Scientist: An arginine on a helix of the target stands out at this site, with a proline and a patch of leucines nearby. The target is glutamate-ammonia-ligase adenylyltransferase from an unclassified Arthrobacter, possibly just one domain of it, and the binder is a nanobody.

The target sequence is: MSLARRLISAGFSDLEKGERFLAARELDGIDQDTIFAGLHLSANPDTALQSLVRLIEKHPSLRQLAGEHPDRSEPLYRLLGASEALGSS

The starting nanobody is: QVQLQESGGGLVQPGGSLRLSCAASGSISDIDVVGWYRQAPGKQREPVAISLTTGIALYAEPVKGRFTISRDNAQNKVYLQMNSLKPEDTAVYYCWLLKNGPEPSSWGQGTQVTVSS

In silico complex, binder last:
Amino acid sequence: MSLARRLISAGFSDLEKGERFLAARELDGIDQDTIFAGLHLSANPDTALQSLVRLIEKHPSLRQLAGEHPDRSEPLYRLLGASEALGSS
Amino acid sequence: QVQLQESGGGLVQPGGSLRLSCAASGSISDIDVVGWYRQAPGKQREPVAISLTTGIALYAEPVKGRFTISRDNAQNKVYLQMNSLKPEDTAVYYCWLLKNGPEPSSWGQGTQVTVSS
Repeated sequence: MSLARRLISAGFSDLEKGERFLAARELDGIDQDTIFAGLHLSANPDTALQSLVRLIEKHPSLRQLAGEHPDRSEPLYRLLGASEALGSS
Repeated sequence: QVQLQESGGGLVQPGGSLRLSCAASGSISDIDVVGWYRQAPGKQREPVAISLTTGIALYAEPVKGRFTISRDNAQNKVYLQMNSLKPEDTAVYYCWLLKNGPEPSSWGQGTQVTVSS
């Protein structure tokens, strides 16, 4: 299955940006199948992926969580897609 | 293994507030992710909020702006401040930790929140 078809299947609206963020170095070493499993849980995968990349840039320890088995990483991905207001604690 | 005990649940009228507390039996200062899940009658358990070590918090859309997660690493406690409560918030609320490495998550026993007029 092509990358574009995987992005469409996950519900992306901006495929070019999606491909660019998937290639971001912040995601290096994370299994792409794991990322897609997480994105399928998100109500807004475009927002979730962009937010994930930006959060890992600022907080590299999140890479470990993002790469965990979906049973362990589920709340990260589900909540990333639900909000654009990250880090406002 | 860290043991978790929730408290602060109860019966409250719509529009009311509750503060849930979760006491951990050990240090949470090096645990990357803590959070709250809830399970309403007849529904699957769902994440409500998570807090990262860095102070970043993420919320489920239905609770955004009404709920606030916080942690007190010095006292090994996690809190969920719940404002403007709605009947849809009625559920058992579970405290949860995602430990570093391959260890399983730790879960509390749950505390009932009932929002009823």

How do they meet?

Colleague: All the structures and binding changes here are computed predictions, not observations. Numbering runs sequentially along each chain, with no antibody scheme. The arginine is target Arg72, which hydrogen-bonds to the backbone of Lys99, Gly101 and Glu103 in the binder's CDR3. Target Pro75 is surrounded by binder Tyr37, Pro47, Ile50 and Trp96, while CDR2 lies across target Leu55, His59, Leu62, Leu79 and Leu80. Each step is compared with the parent, the best design up to that point.

Scientist: What does Ile56→Asn do in the binder's CDR2?

Colleague: It is expected to reduce affinity sharply. Ile56 rests against target Leu55 and His59, and with asparagine the model finds no reliable placement for the nanobody. A polar amide is probably a poor substitute for a branched hydrocarbon beside a leucine and the face of a histidine ring.

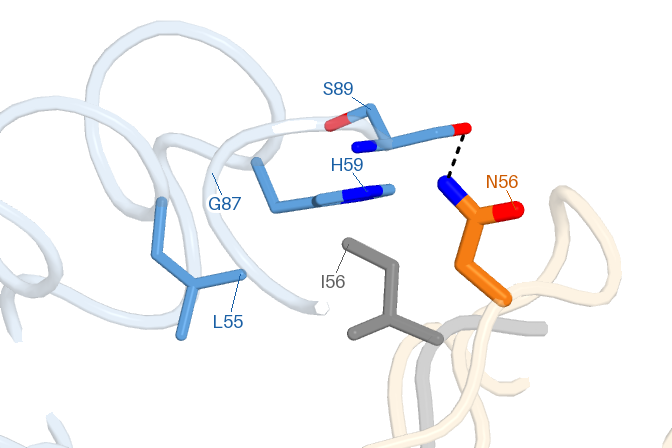
Ile56→Asn near target Leu55 and His59, with the old side chain in gray, the new one in orange and target residues in blue. In every panel, a dashed line is a polar contact in that particular model; the text counts only contacts that most of the models share.

Scientist: And Trp96→Asn, at the base of CDR3?

Colleague: That is predicted to be neutral. The tryptophan lies against target Pro75, whereas asparagine makes no consistent contact, and binder Leu98 also loses its packing against target Arg72. The contacts don't explain why these losses cost so little. The parent stays.

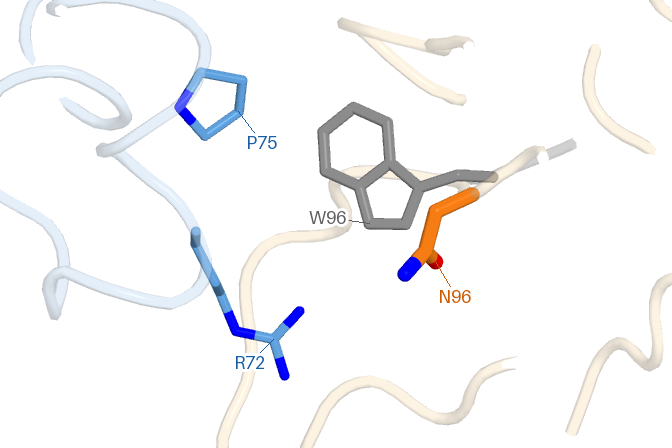
Trp96→Asn with target Arg72 and Pro75.

Scientist: What about a charge at position 56, with Ile56→Glu?

Colleague: By the model, this variant is less likely to bind, though the drop is smaller than with asparagine. The packing on target Leu55 and His59 again gives way to an uncertain pose. Both polar replacements do poorly, which suggests that this spot needs a hydrophobic side chain.

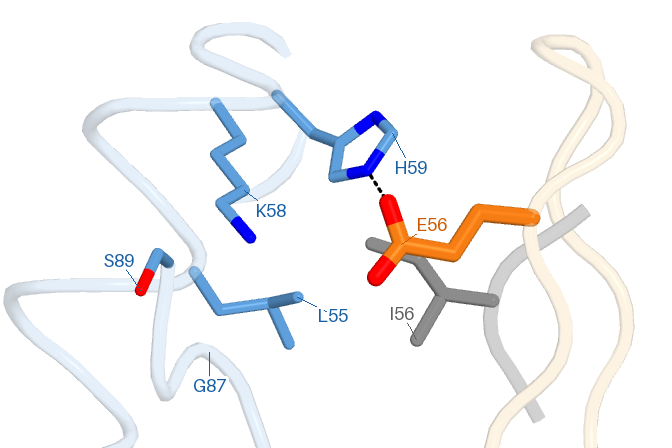
Ile56→Glu with target Leu55, Lys58 and His59.

Scientist: How does Trp96→Met fare?

Colleague: The mutation is predicted to be deleterious. Where tryptophan sits on target Pro75, the methionine variant has no trustworthy pose to inspect. A flexible chain may be a poor stand-in for a flat ring, but that cannot be the whole story, since asparagine is tolerated.

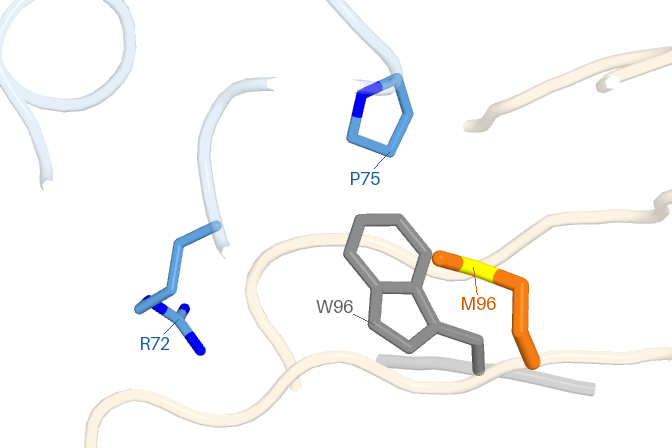
Trp96→Met beside target Arg72 and Pro75.

Scientist: Further along CDR3, what happens with Pro102→Leu?

Colleague: Predicted affinity is essentially unchanged. Proline only grazes target Arg72, and leucine does the same. Binder Leu58 picks up a contact with target Leu55, to no evident benefit. The loop seems able to do without proline's rigidity here, but the mutation is not carried forward.

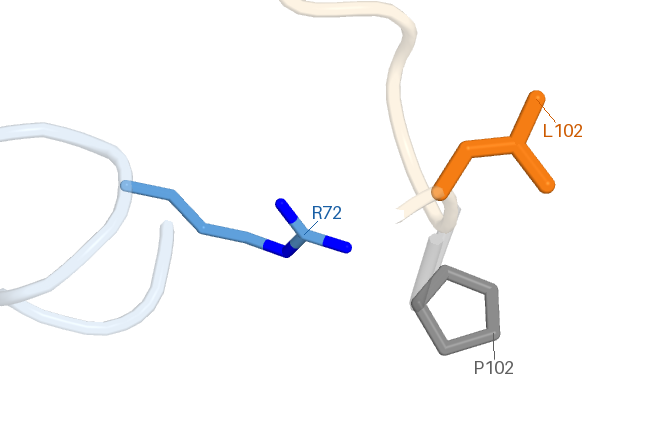
Pro102→Leu near target Arg72, with the old binder overlaid on the new pose.

Scientist: And Leu58→Ala in CDR2?

Colleague: The model makes this one far less likely to bind. Binder Leu58 nestles against target Leu79 and Leu80, and with alanine there is no dependable pose. Alanine is still nonpolar, so the likely problem is reach: a methyl group cannot cover the surface that leucine buries.

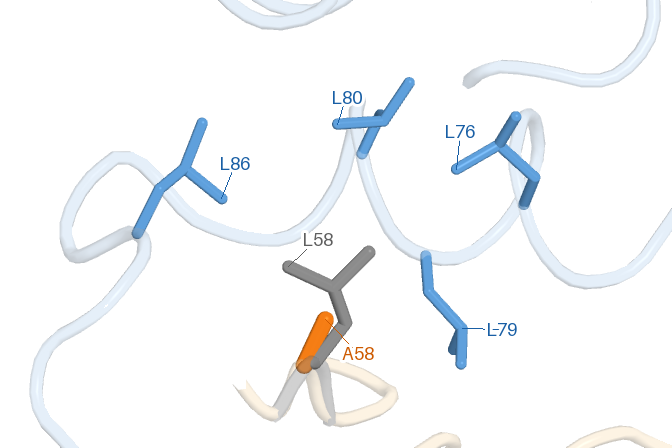
Leu58→Ala with target Leu76, Leu79, Leu80 and Leu86, the variant overlaid on the parent's pose.

Scientist: What does Lys99→Ala do in CDR3?

Colleague: It should be neutral, according to the prediction. Lys99 hydrogen-bonds to target Arg72 through its backbone, and alanine keeps that bond. The lysine's length and positive charge appear to contribute little.

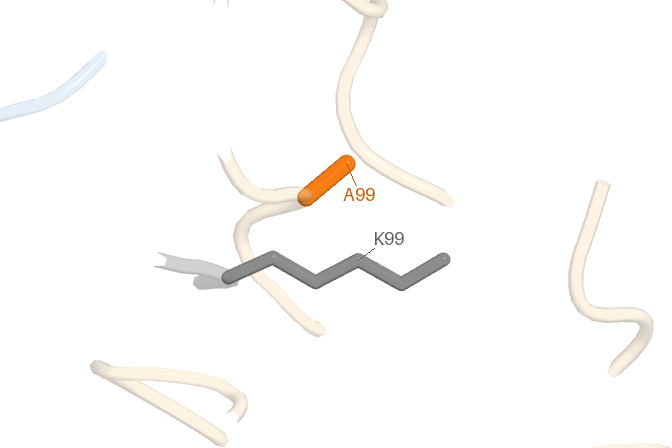
Lys99→Ala, with no target residue close enough to be drawn.

Scientist: And Lys99→Gln?

Colleague: No real change in affinity is expected here either. Glutamine offers the same backbone bond to target Arg72, as one would anticipate for an interaction that uses no binder side-chain atoms. The starting design is still the parent.

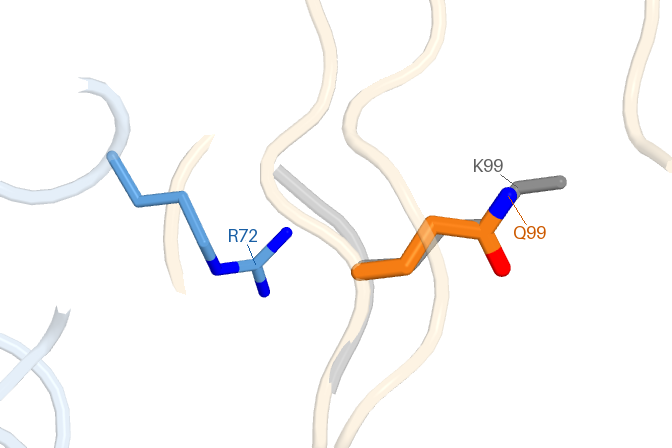
Lys99→Gln with target Arg72.

Scientist: Moving to CDR1, what about Ile31→Leu?

Colleague: This is expected to enhance affinity, and it becomes the new parent. Neither isoleucine nor leucine makes a lasting contact with the target. Elsewhere, binder Leu52 gains packing against target Leu76, while binder Val33 leaves target Leu65 and binder Thr54 leaves target His59. Shifting the side chain's branch point may reshape CDR1 and let its neighbor CDR2 settle differently, but that is an inference.

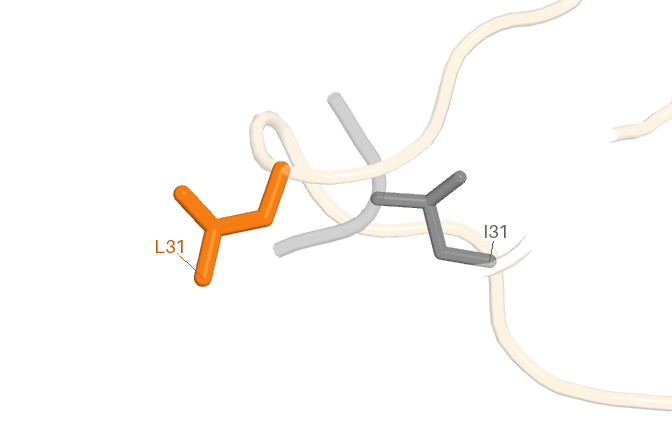
Ile31→Leu, with no target residue near enough to show.

Scientist: On that parent, what is the effect of Trp96→Leu?

Colleague: It is predicted to reduce affinity. Leucine only brushes target Pro75, which tryptophan covers. Other contacts appear, with binder Val33 on target Leu65, binder Leu58 on target Leu55 and the Lys99 backbone bonded to target Arg72, yet they do not compensate. Both aliphatic replacements fare worse than tryptophan while asparagine holds level, so neither size nor hydrophobicity alone accounts for this position.

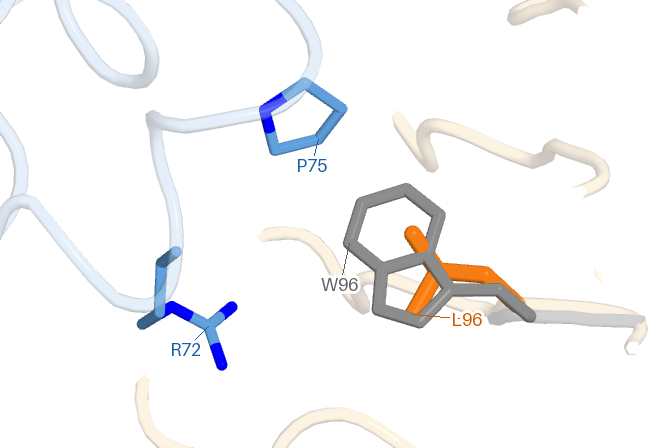
Trp96→Leu with target Arg72 and Pro75.

Scientist: What about Ile50→Tyr in CDR2?

Colleague: That is predicted to be strongly deleterious. Ile50 sits against target Pro75 and Leu79. With tyrosine the nanobody adopts a different pose, in which the new side chain lies against target Leu15 and hydrogen-bonds to its backbone. The ring is probably too bulky for the original space, and its new contacts belong to a much less favorable arrangement.

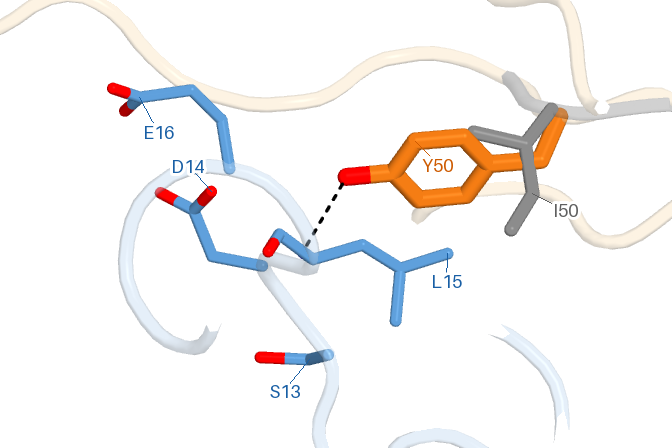
Ile50→Tyr with target Ser13, Asp14, Leu15 and Glu16, the old binder overlaid on the new pose.

Scientist: And the smaller side chain of Ile50→Val?

Colleague: The model finds it about as likely to bind as the parent. Valine keeps the contact with target Leu79 and gives up the one with Pro75. A compact, branched hydrophobe seems sufficient, and this position apparently accepts slight trimming much more readily than a large ring. Isoleucine stays.

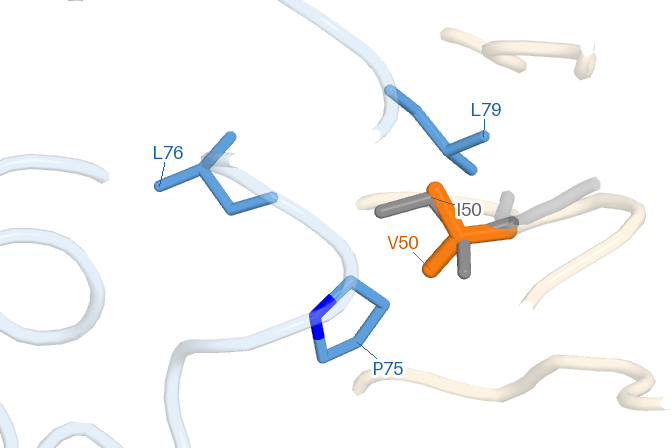
Ile50→Val with target Pro75, Leu76 and Leu79.

Scientist: Back in CDR3, how does Lys99→Tyr come out?

Colleague: Affinity is expected to fall. In this parent Lys99 is only in marginal contact with target Arg72, and so is the tyrosine. Binder Val33 regains target Leu65, but hydrogen bonds are lost between binder Tyr37 and target Glu74, and between the binder's Glu103 backbone and target Arg72. Since alanine and glutamine are tolerated on the earlier parent, the bulky ring may be disturbing how the loop sits.

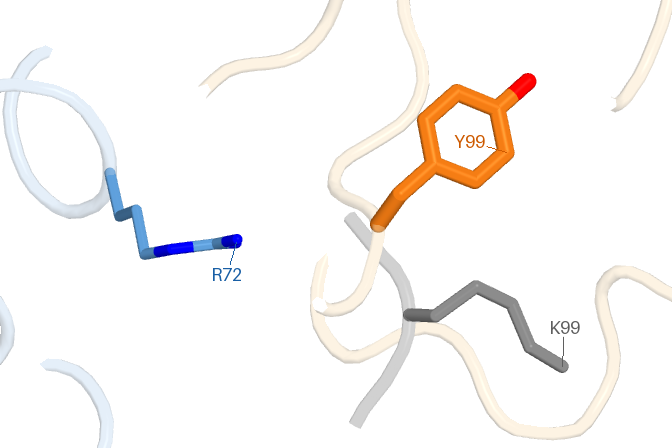
Lys99→Tyr beside target Arg72.

Scientist: What does Ser105→Gly do, toward the end of CDR3?

Colleague: It is predicted to be beneficial, and this variant takes over as the parent. Serine just skims target Arg72 and glycine makes no stable contact, but the backbone of binder Lys99 recovers its hydrogen bond to that arginine. Glycine permits backbone angles that other residues disfavor, so it may help the loop close around Arg72.

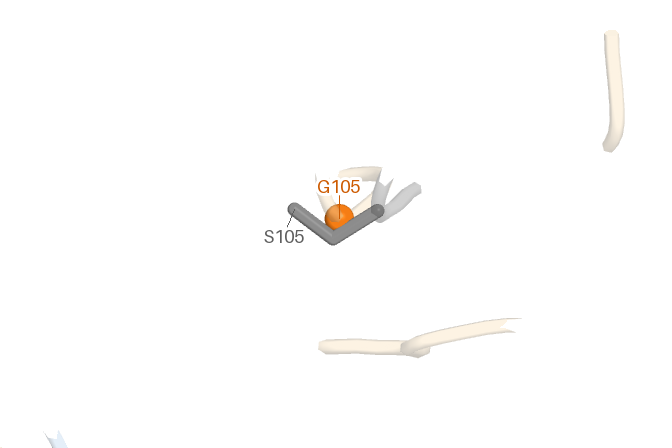
Ser105→Gly, with no target residue within drawing range.

Scientist: And Leu52→Trp in CDR2?

Colleague: The prediction is neutral. Leucine contacts target Leu62 and Leu76; tryptophan keeps Leu62, trades Leu76 for His59 and hydrogen-bonds to target Ser61. In addition, binder Val33 meets target Leu65, binder Ile50 meets target Leu76, and the backbone of binder Arg45 bonds to target Arg78. There is evidently room for the ring, but the extra contacts bring no predicted gain, perhaps because rearranging has its own cost. Leucine is retained.

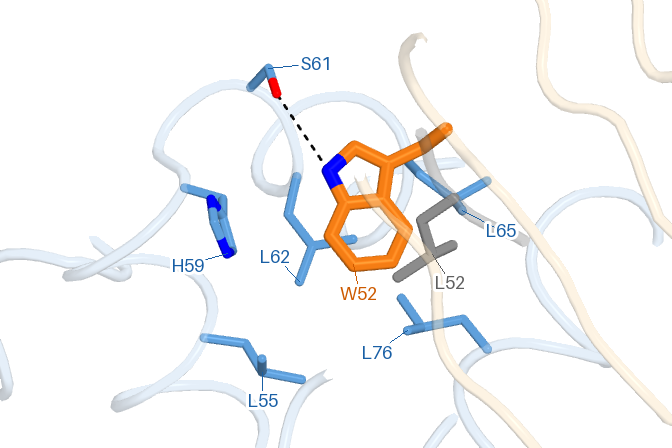
Leu52→Trp among target His59, Ser61, Leu62 and Leu76.

Scientist: What about Asn100→Phe in CDR3?

Colleague: By the model, the nanobody becomes less likely to bind. Asparagine lightly touches target Gln64 and Arg72. Phenylalanine settles against Gln64, and binder Leu58 gains a contact with target Leu86. Those additions don't explain the decline, though a large nonpolar ring may suit these polar surroundings poorly.

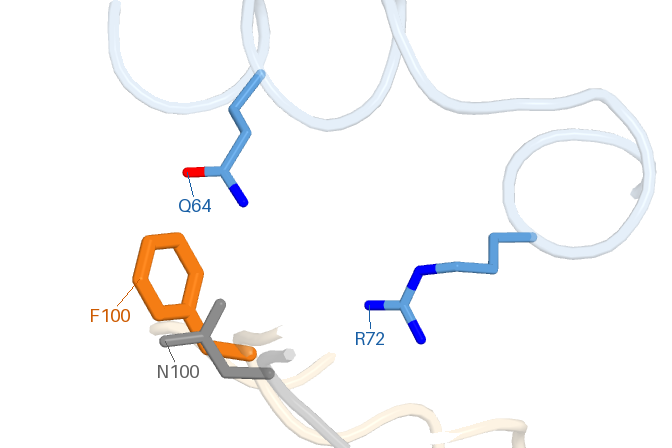
Asn100→Phe with target Gln64 and Arg72.

Scientist: And Asn100→Glu?

Colleague: This is expected to leave affinity about where it is. Glutamate loses the faint contact with target Gln64 and only grazes Arg72, so the opposite charges form no evident salt bridge. A polar residue seems acceptable here, but the charge adds no predicted benefit, and the parent stands.

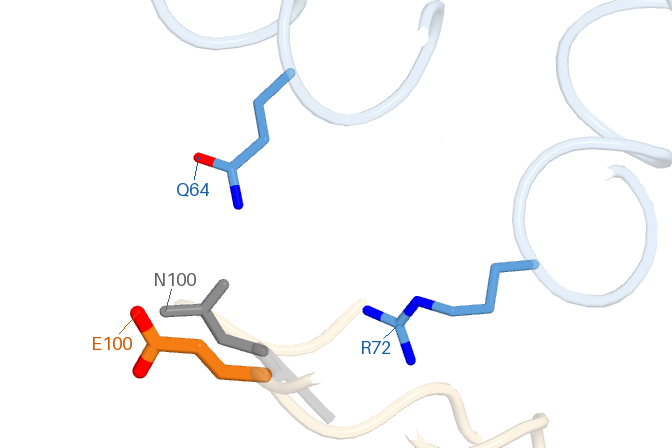
Asn100→Glu with target Gln64 and Arg72.

Scientist: Which design comes out best overall?

Colleague: The one carrying Ile31→Leu + Ser105→Gly. It is predicted to bind far better than the starting nanobody, with a confidently modelled interface, although neither new residue is in steady contact with the target.

Its sequence is: QVQLQESGGGLVQPGGSLRLSCAASGSISDLDVVGWYRQAPGKQREPVAISLTTGIALYAEPVKGRFTISRDNAQNKVYLQMNSLKPEDTAVYYCWLLKNGPEPGSWGQGTQVTVSS

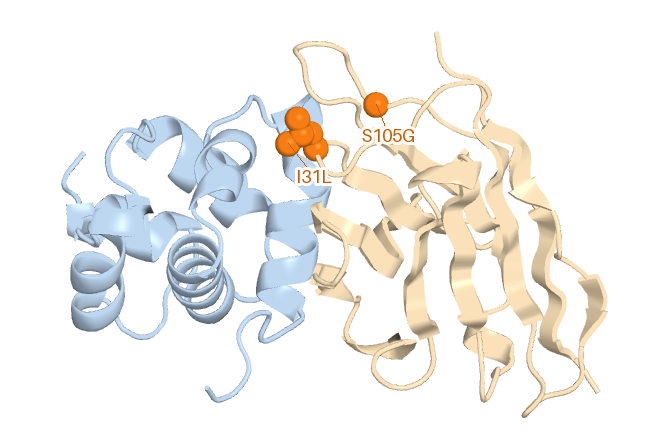
The whole final complex, with the target in pale blue, the binder in pale orange and the side chains that differ from the start as orange spheres.

Scientist: So what does this target want from a binder?

Colleague: The predictions favor hydrophobic side chains of the right size across its leucine-rich helices. That means binder Ile56 on target Leu55 and His59, binder Leu58 on target Leu79 and Leu80, and a compact isoleucine or valine at binder position 50 against target Leu79. Position 52, facing target Leu62, accepts leucine or tryptophan. Around target Pro75, the best design keeps binder Pro47, Trp96 and Tyr37, the last also hydrogen-bonded to target Glu74.

Target Arg72 is held by the CDR3 backbone at Lys99, Gly101 and Glu103, with binder Leu98 alongside, so loop shape seems to matter more there than charge. The predictions also favor Leu31 and Gly105, which probably act indirectly. They argue against polar residues at binder position 56, alanine at 58, methionine or leucine at 96, tyrosine at 50 or 99, and phenylalanine at 100.